Nanobody mutants against a tick protein

The target is a 28 kDa Metastriate family member from Rhipicephalus zambeziensis: MNPVNLLVLTLYLATSIVSISTQKHEKGPWLRVGDGVTVHANVVFDSTVKNDKTKRQPTAKNFRRLFQGVQRYFHTEKVFVKFVVKSAEKKDALAVKGKWESVNASATLEKVIKYAEEQQPSNDTITYFFTETPLLERSKGSDLAGSELYFKATFNTFCNKTPSAAVVRYYSLESSEGTVAATAWTFGEKKHKNFNLRDYWRMNAKFSHCPRNTR

The starting nanobody, numbered sequentially like the target, is: DVQLVESGGGSVQAGGSLRLSCAASGKTLSEYKMGWFRQAPGKEREGVAAGSSGSTKRYYADSVKGRFTVSLDNAENTVYLQMNSLKPEDTALYYCAALGLGRYFVFIPSNVKYWGQGTQVTVSS

All structures and binding effects described here are computed predictions, not measurements.

1. Q: The nanobody's Y59, in CDR2, rests against target W100 and E101 and hydrogen-bonds to E101. What does Y59->W do?
A: It is predicted to be very damaging, and the model finds no reliable binding arrangement. The larger indole probably fits this space poorly.

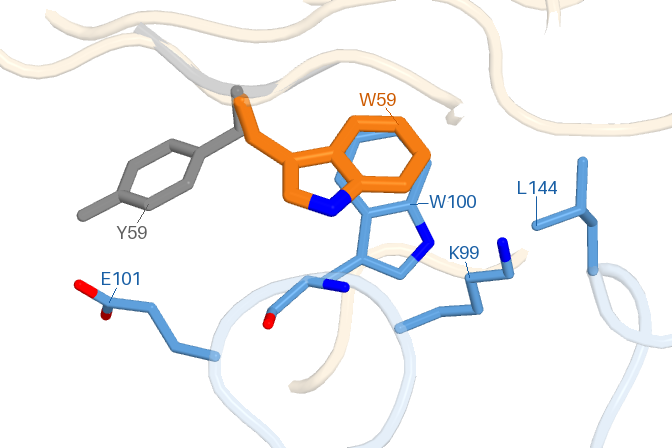
Y59->W overlaid on the earlier design's pose near target K99, W100, E101 and L144, with the old side chain gray, the new one orange and target residues blue. The close-ups each come from a single predicted structure, whose polar contacts are dashed; the discussion ignores those that don't recur across predictions.

2. Q: In CDR3, F107 lies against target W100 and makes a backbone hydrogen bond to it. How does F107->P fare?
A: Predicted binding is greatly reduced, with no dependable pose. Proline lacks an amide hydrogen and restricts the backbone, which could disrupt that bond.

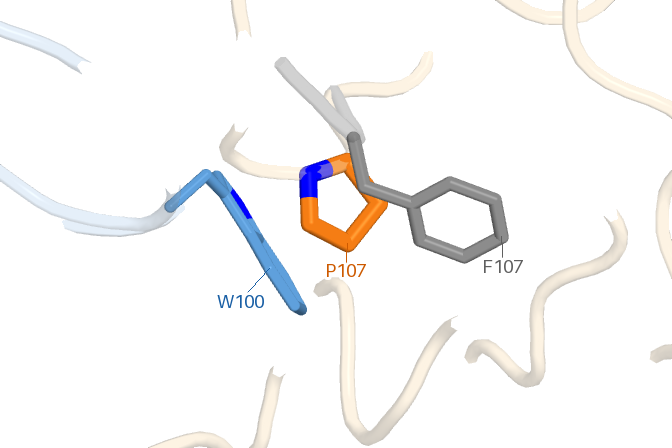
F107->P overlaid on the earlier design's pose, with target W100.

3. Q: A50, in CDR2, only grazes target W100. What follows from A50->L?
A: The modelled interface deteriorates sharply and the pose becomes uncertain. There may be no room for leucine beside the tryptophan.

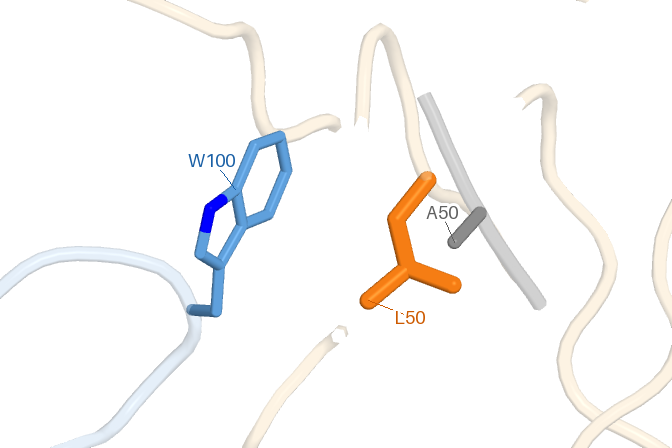
A50->L beside target W100.

4. Q: K57, in CDR2, brushes target E101. Y104, in CDR3, lies across target E101, E132, T133 and P134 and hydrogen-bonds to E132. What do K57->L and Y104->S do together?
A: The mutant is far inferior by the score and cannot be placed reliably. Losing the broad ring is a plausible cause, though the two mutations are not separated.

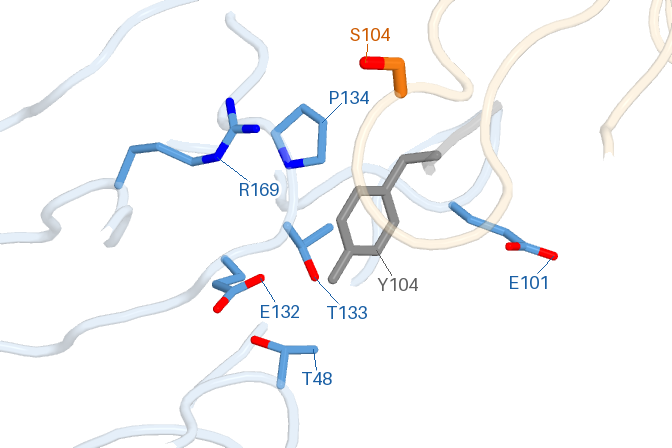
Y104->S among target T48, E101, E132, T133, P134 and R169.

5. Q: F105, in CDR3, sits against target E101 and holds it through backbone hydrogen bonds. How does F105->R compare?
A: It is much less likely to bind, by the model, which settles on no pose. A nearby glutamate is apparently not enough to make arginine suit this position.

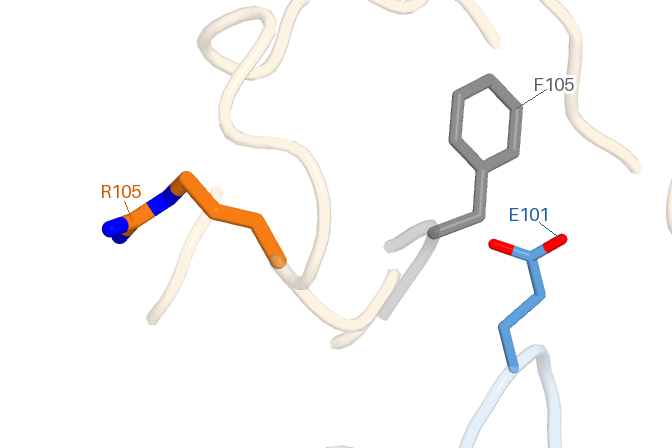
F105->R overlaid on the earlier design's pose, with target E101.

6. Q: F105->V changes the same neighbor of target E101, while N111->R replaces a CDR3 residue in faint contact with target E148. What is the result?
A: Predicted binding is greatly improved, and this becomes the best design so far. V105 keeps the contact and backbone bonds with E101. R111 forms a salt bridge with E148, although it also approaches the target's like-charged R169. The bridge may help, as may valine's preference for an extended backbone, but neither mutation is tested alone.

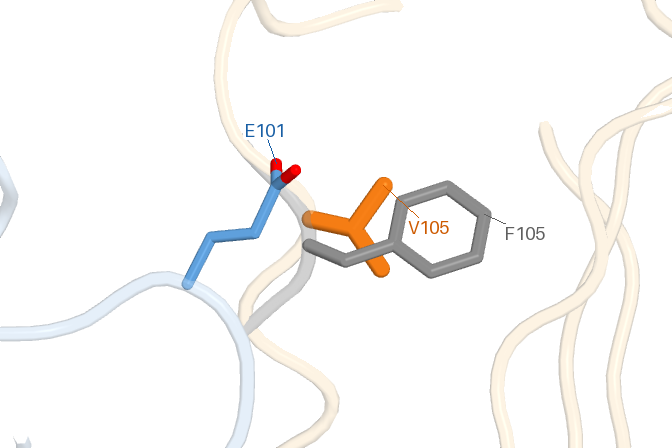
F105->V beside target E101.

7. Q: Y104->N alters the residue spanning target E101 and E132 to P134, and S110->R alters a CDR3 residue with no lasting target contact. What happens?
A: The pair is predicted to be very damaging, leaving no credible pose. Asparagine probably covers too little surface, though R110 may share the blame.

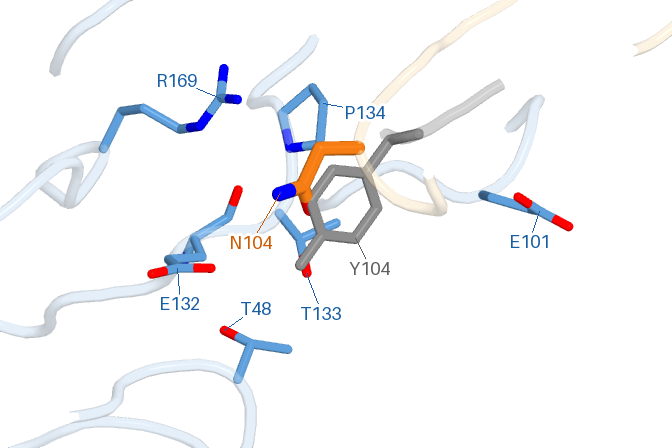
Y104->N among target T48, E101, E132, T133, P134 and R169.

8. Q: Y59 now touches target W100 and E101 without its hydrogen bond, and Y104 still covers the patch around target P134. What about Y59->H with Y104->M?
A: The mutant is far inferior by the score, and its placement is uncertain. Both positions lose a broad phenol ring, and either loss could be responsible.

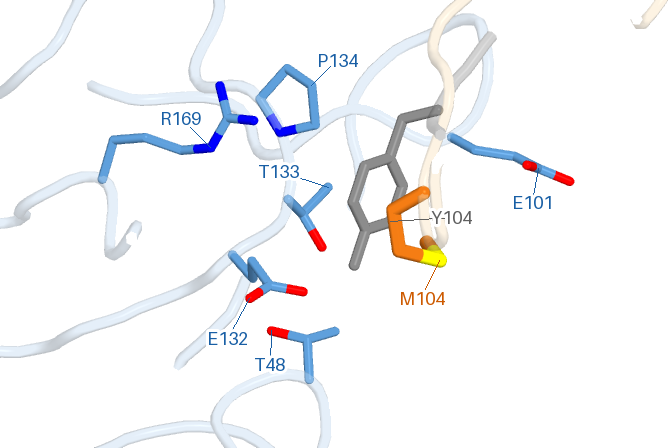
Y104->M among target T48, E101, E132, T133, P134 and R169.

9. Q: Y59 and F107 both contact target W100, and Y59 also meets target E101. What comes of moving a hydroxyl with Y59->F and F107->Y?
A: Predicted binding is reduced. Both rings keep their contacts, and the nanobody's D62 gains a salt bridge with target K99, so the contacts do not explain the decline.

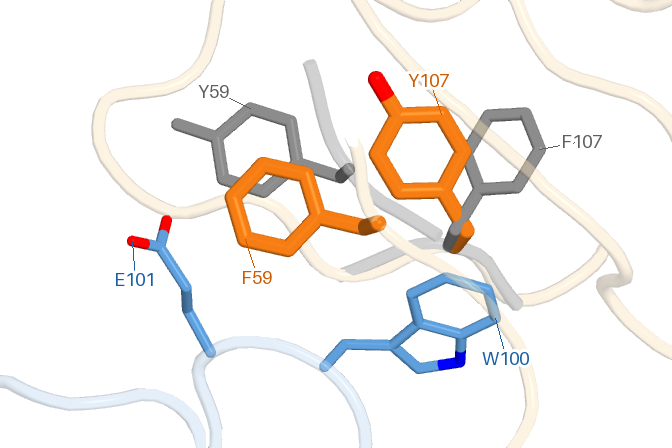
Y59->F and F107->Y with target W100 and E101.

10. Q: What does F107->L do, at the position that leans on target W100 and bonds to it through the backbone?
A: The modelled interface improves, making this the best design so far. L107 keeps both interactions. The nanobody's framework A61 now reaches W100, while its I108 loses contact with target L136. The smaller hydrophobic side chain may let W100 settle closer to the framework.

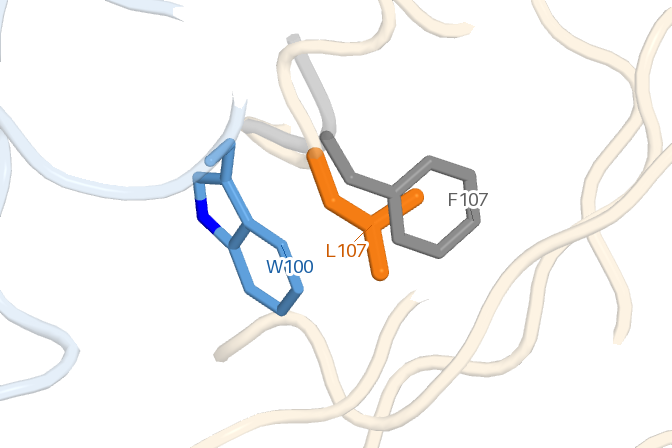
F107->L beside target W100.

11. Q: Y104 still contacts target E101, E132, T133 and P134. How does Y104->L fare?
A: It is much less likely to bind, by the model, and has no trustworthy pose. Hydrophobicity alone seems insufficient here, since leucine offers neither a flat face nor a hydrogen-bond donor.

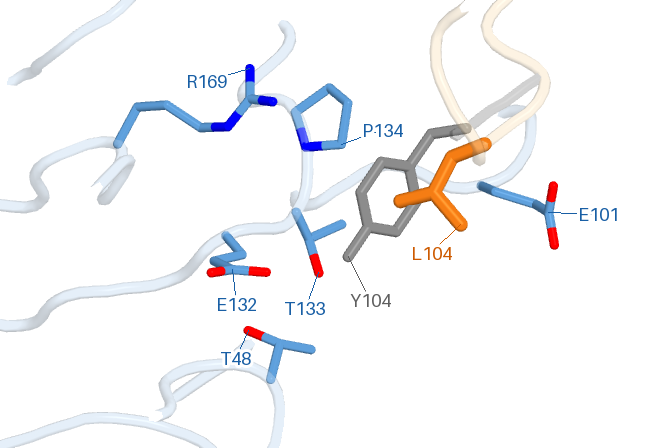
Y104->L among target T48, E101, E132, T133, P134 and R169.

12. Q: And Y104->W, at that same patch, where tyrosine hydrogen-bonds to target E132?
A: It is predicted to be tolerated, with essentially no change, so Y104 stays. W104 keeps the same neighbors, adds target T48 and hydrogen-bonds to the backbone of E132. A large aromatic ring bearing a donor appears to be what matters.

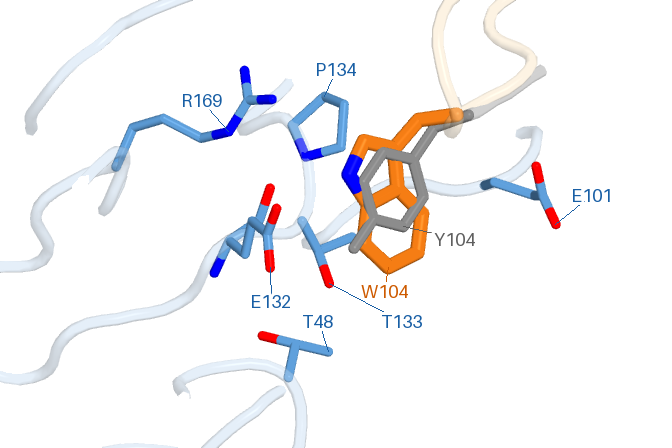
Y104->W among target T48, E101, E132, T133, P134 and R169.

13. Q: What does Y104->V do to the contact with target E101 and E132 to P134?
A: The modelled interface deteriorates markedly. V104 meets E101 and P134 but loses E132 and T133, probably because it is too short. The nanobody's R111 gains contact with P134, while its A61 leaves target W100.

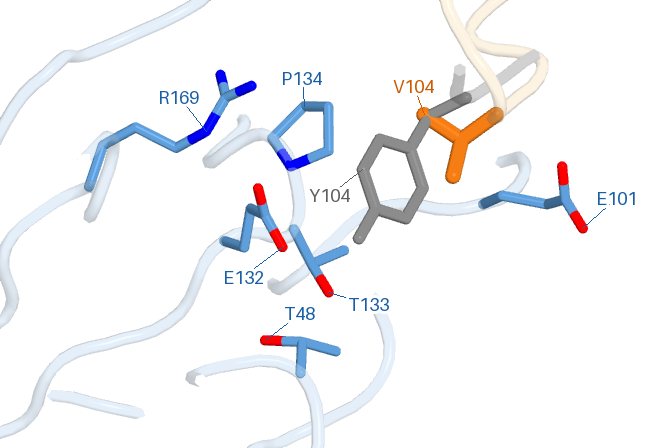
Y104->V among target T48, E101, E132, T133, P134 and R169.

14. Q: Y104->G removes the ring beside target P134, and R111->S replaces the salt-bridge partner of target E148. What is their joint effect?
A: Predicted binding is greatly reduced. G104 hardly reaches E101 and P134, and S111 makes only a hydrogen bond to E148. The nanobody's R103 gains packing against target E132, but A61 loses W100. Both mutations remove interactions, so both may contribute.

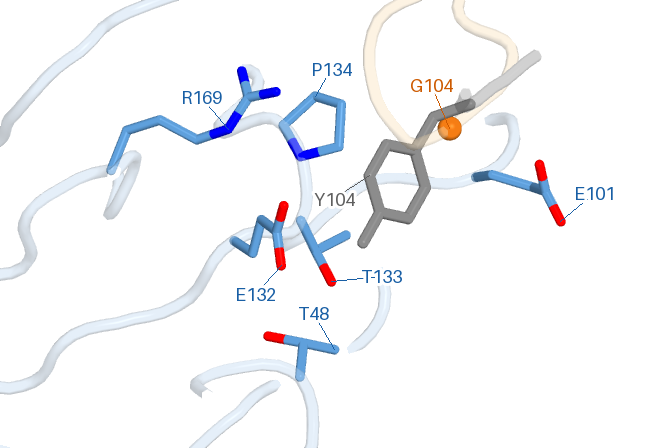
Y104->G among target T48, E101, E132, T133, P134 and R169.

15. Q: L107->F restores the original residue against target W100, and R111->L changes the residue paired with target E148. How does this mutant compare?
A: It is far inferior by the score. F107 keeps its W100 interactions, the nanobody's I108 regains target L136, and A61 loses W100. L111 scarcely meets E148. The drop exceeds the gain in mutant 10, suggesting that losing the salt bridge adds a cost.

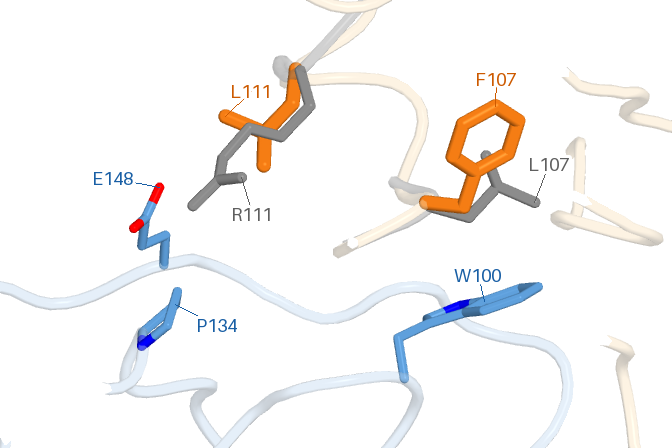
L107->F and R111->L with target W100, P134 and E148.

16. Q: R103, in CDR3, forms a salt bridge with target E132. What does R103->S do?
A: It is predicted to be very damaging. S103 makes no persistent contact, and the nanobody's Y104 loses its hydrogen bond to E132, although I108 regains target L136. Arginine probably both pairs with the glutamate and helps position it for Y104.

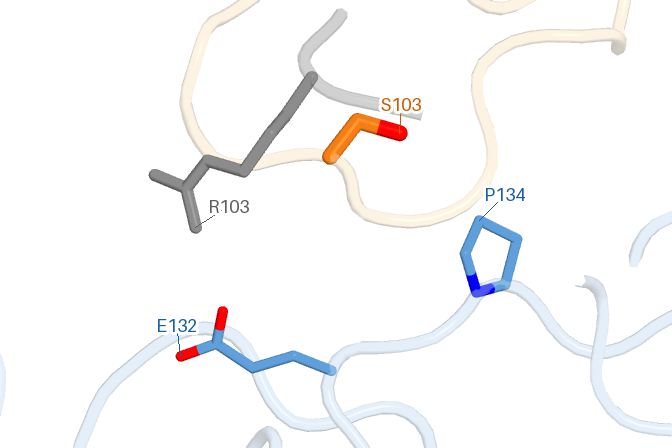
R103->S with target E132 and P134.

The best design overall is mutant 10, which carries F105->V, F107->L and N111->R and has a confidently modelled interface. Its predicted binding is greatly improved over the start, and its sequence is: DVQLVESGGGSVQAGGSLRLSCAASGKTLSEYKMGWFRQAPGKEREGVAAGSSGSTKRYYADSVKGRFTVSLDNAENTVYLQMNSLKPEDTALYYCAALGLGRYVVLIPSRVKYWGQGTQVTVSS

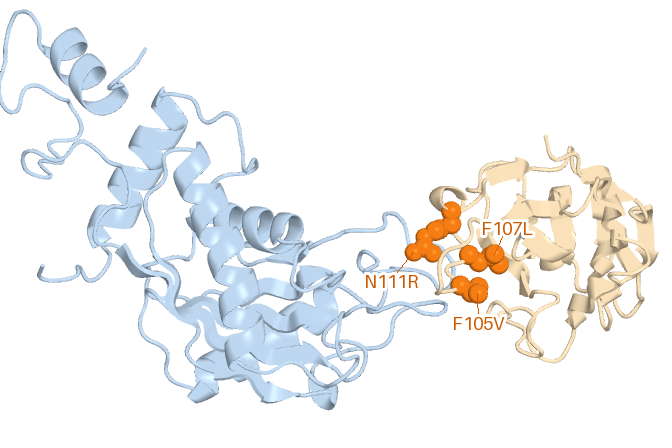
The whole final complex, with the target pale blue, the nanobody pale orange and the side chains that differ from the start as orange spheres.

Against this target, the predictions favor a CDR3 that bonds through its backbone to target W100 and E101, with modest hydrophobic side chains: leucine at nanobody position 107 and valine at 105, the latter tested only alongside R111. They favor tyrosine or tryptophan at 104 to cover target E101 and E132 to P134, and arginines at 103 and 111 to pair with target E132 and E148. Nanobody Y59 and a small residue at 50 suit the space around target W100, while V106, never varied, contacts target P134 and L136. The predictions disfavor non-aromatic residues at 104, proline at 107, arginine at 105, added bulk at 50 or 59, and the loss of either salt bridge.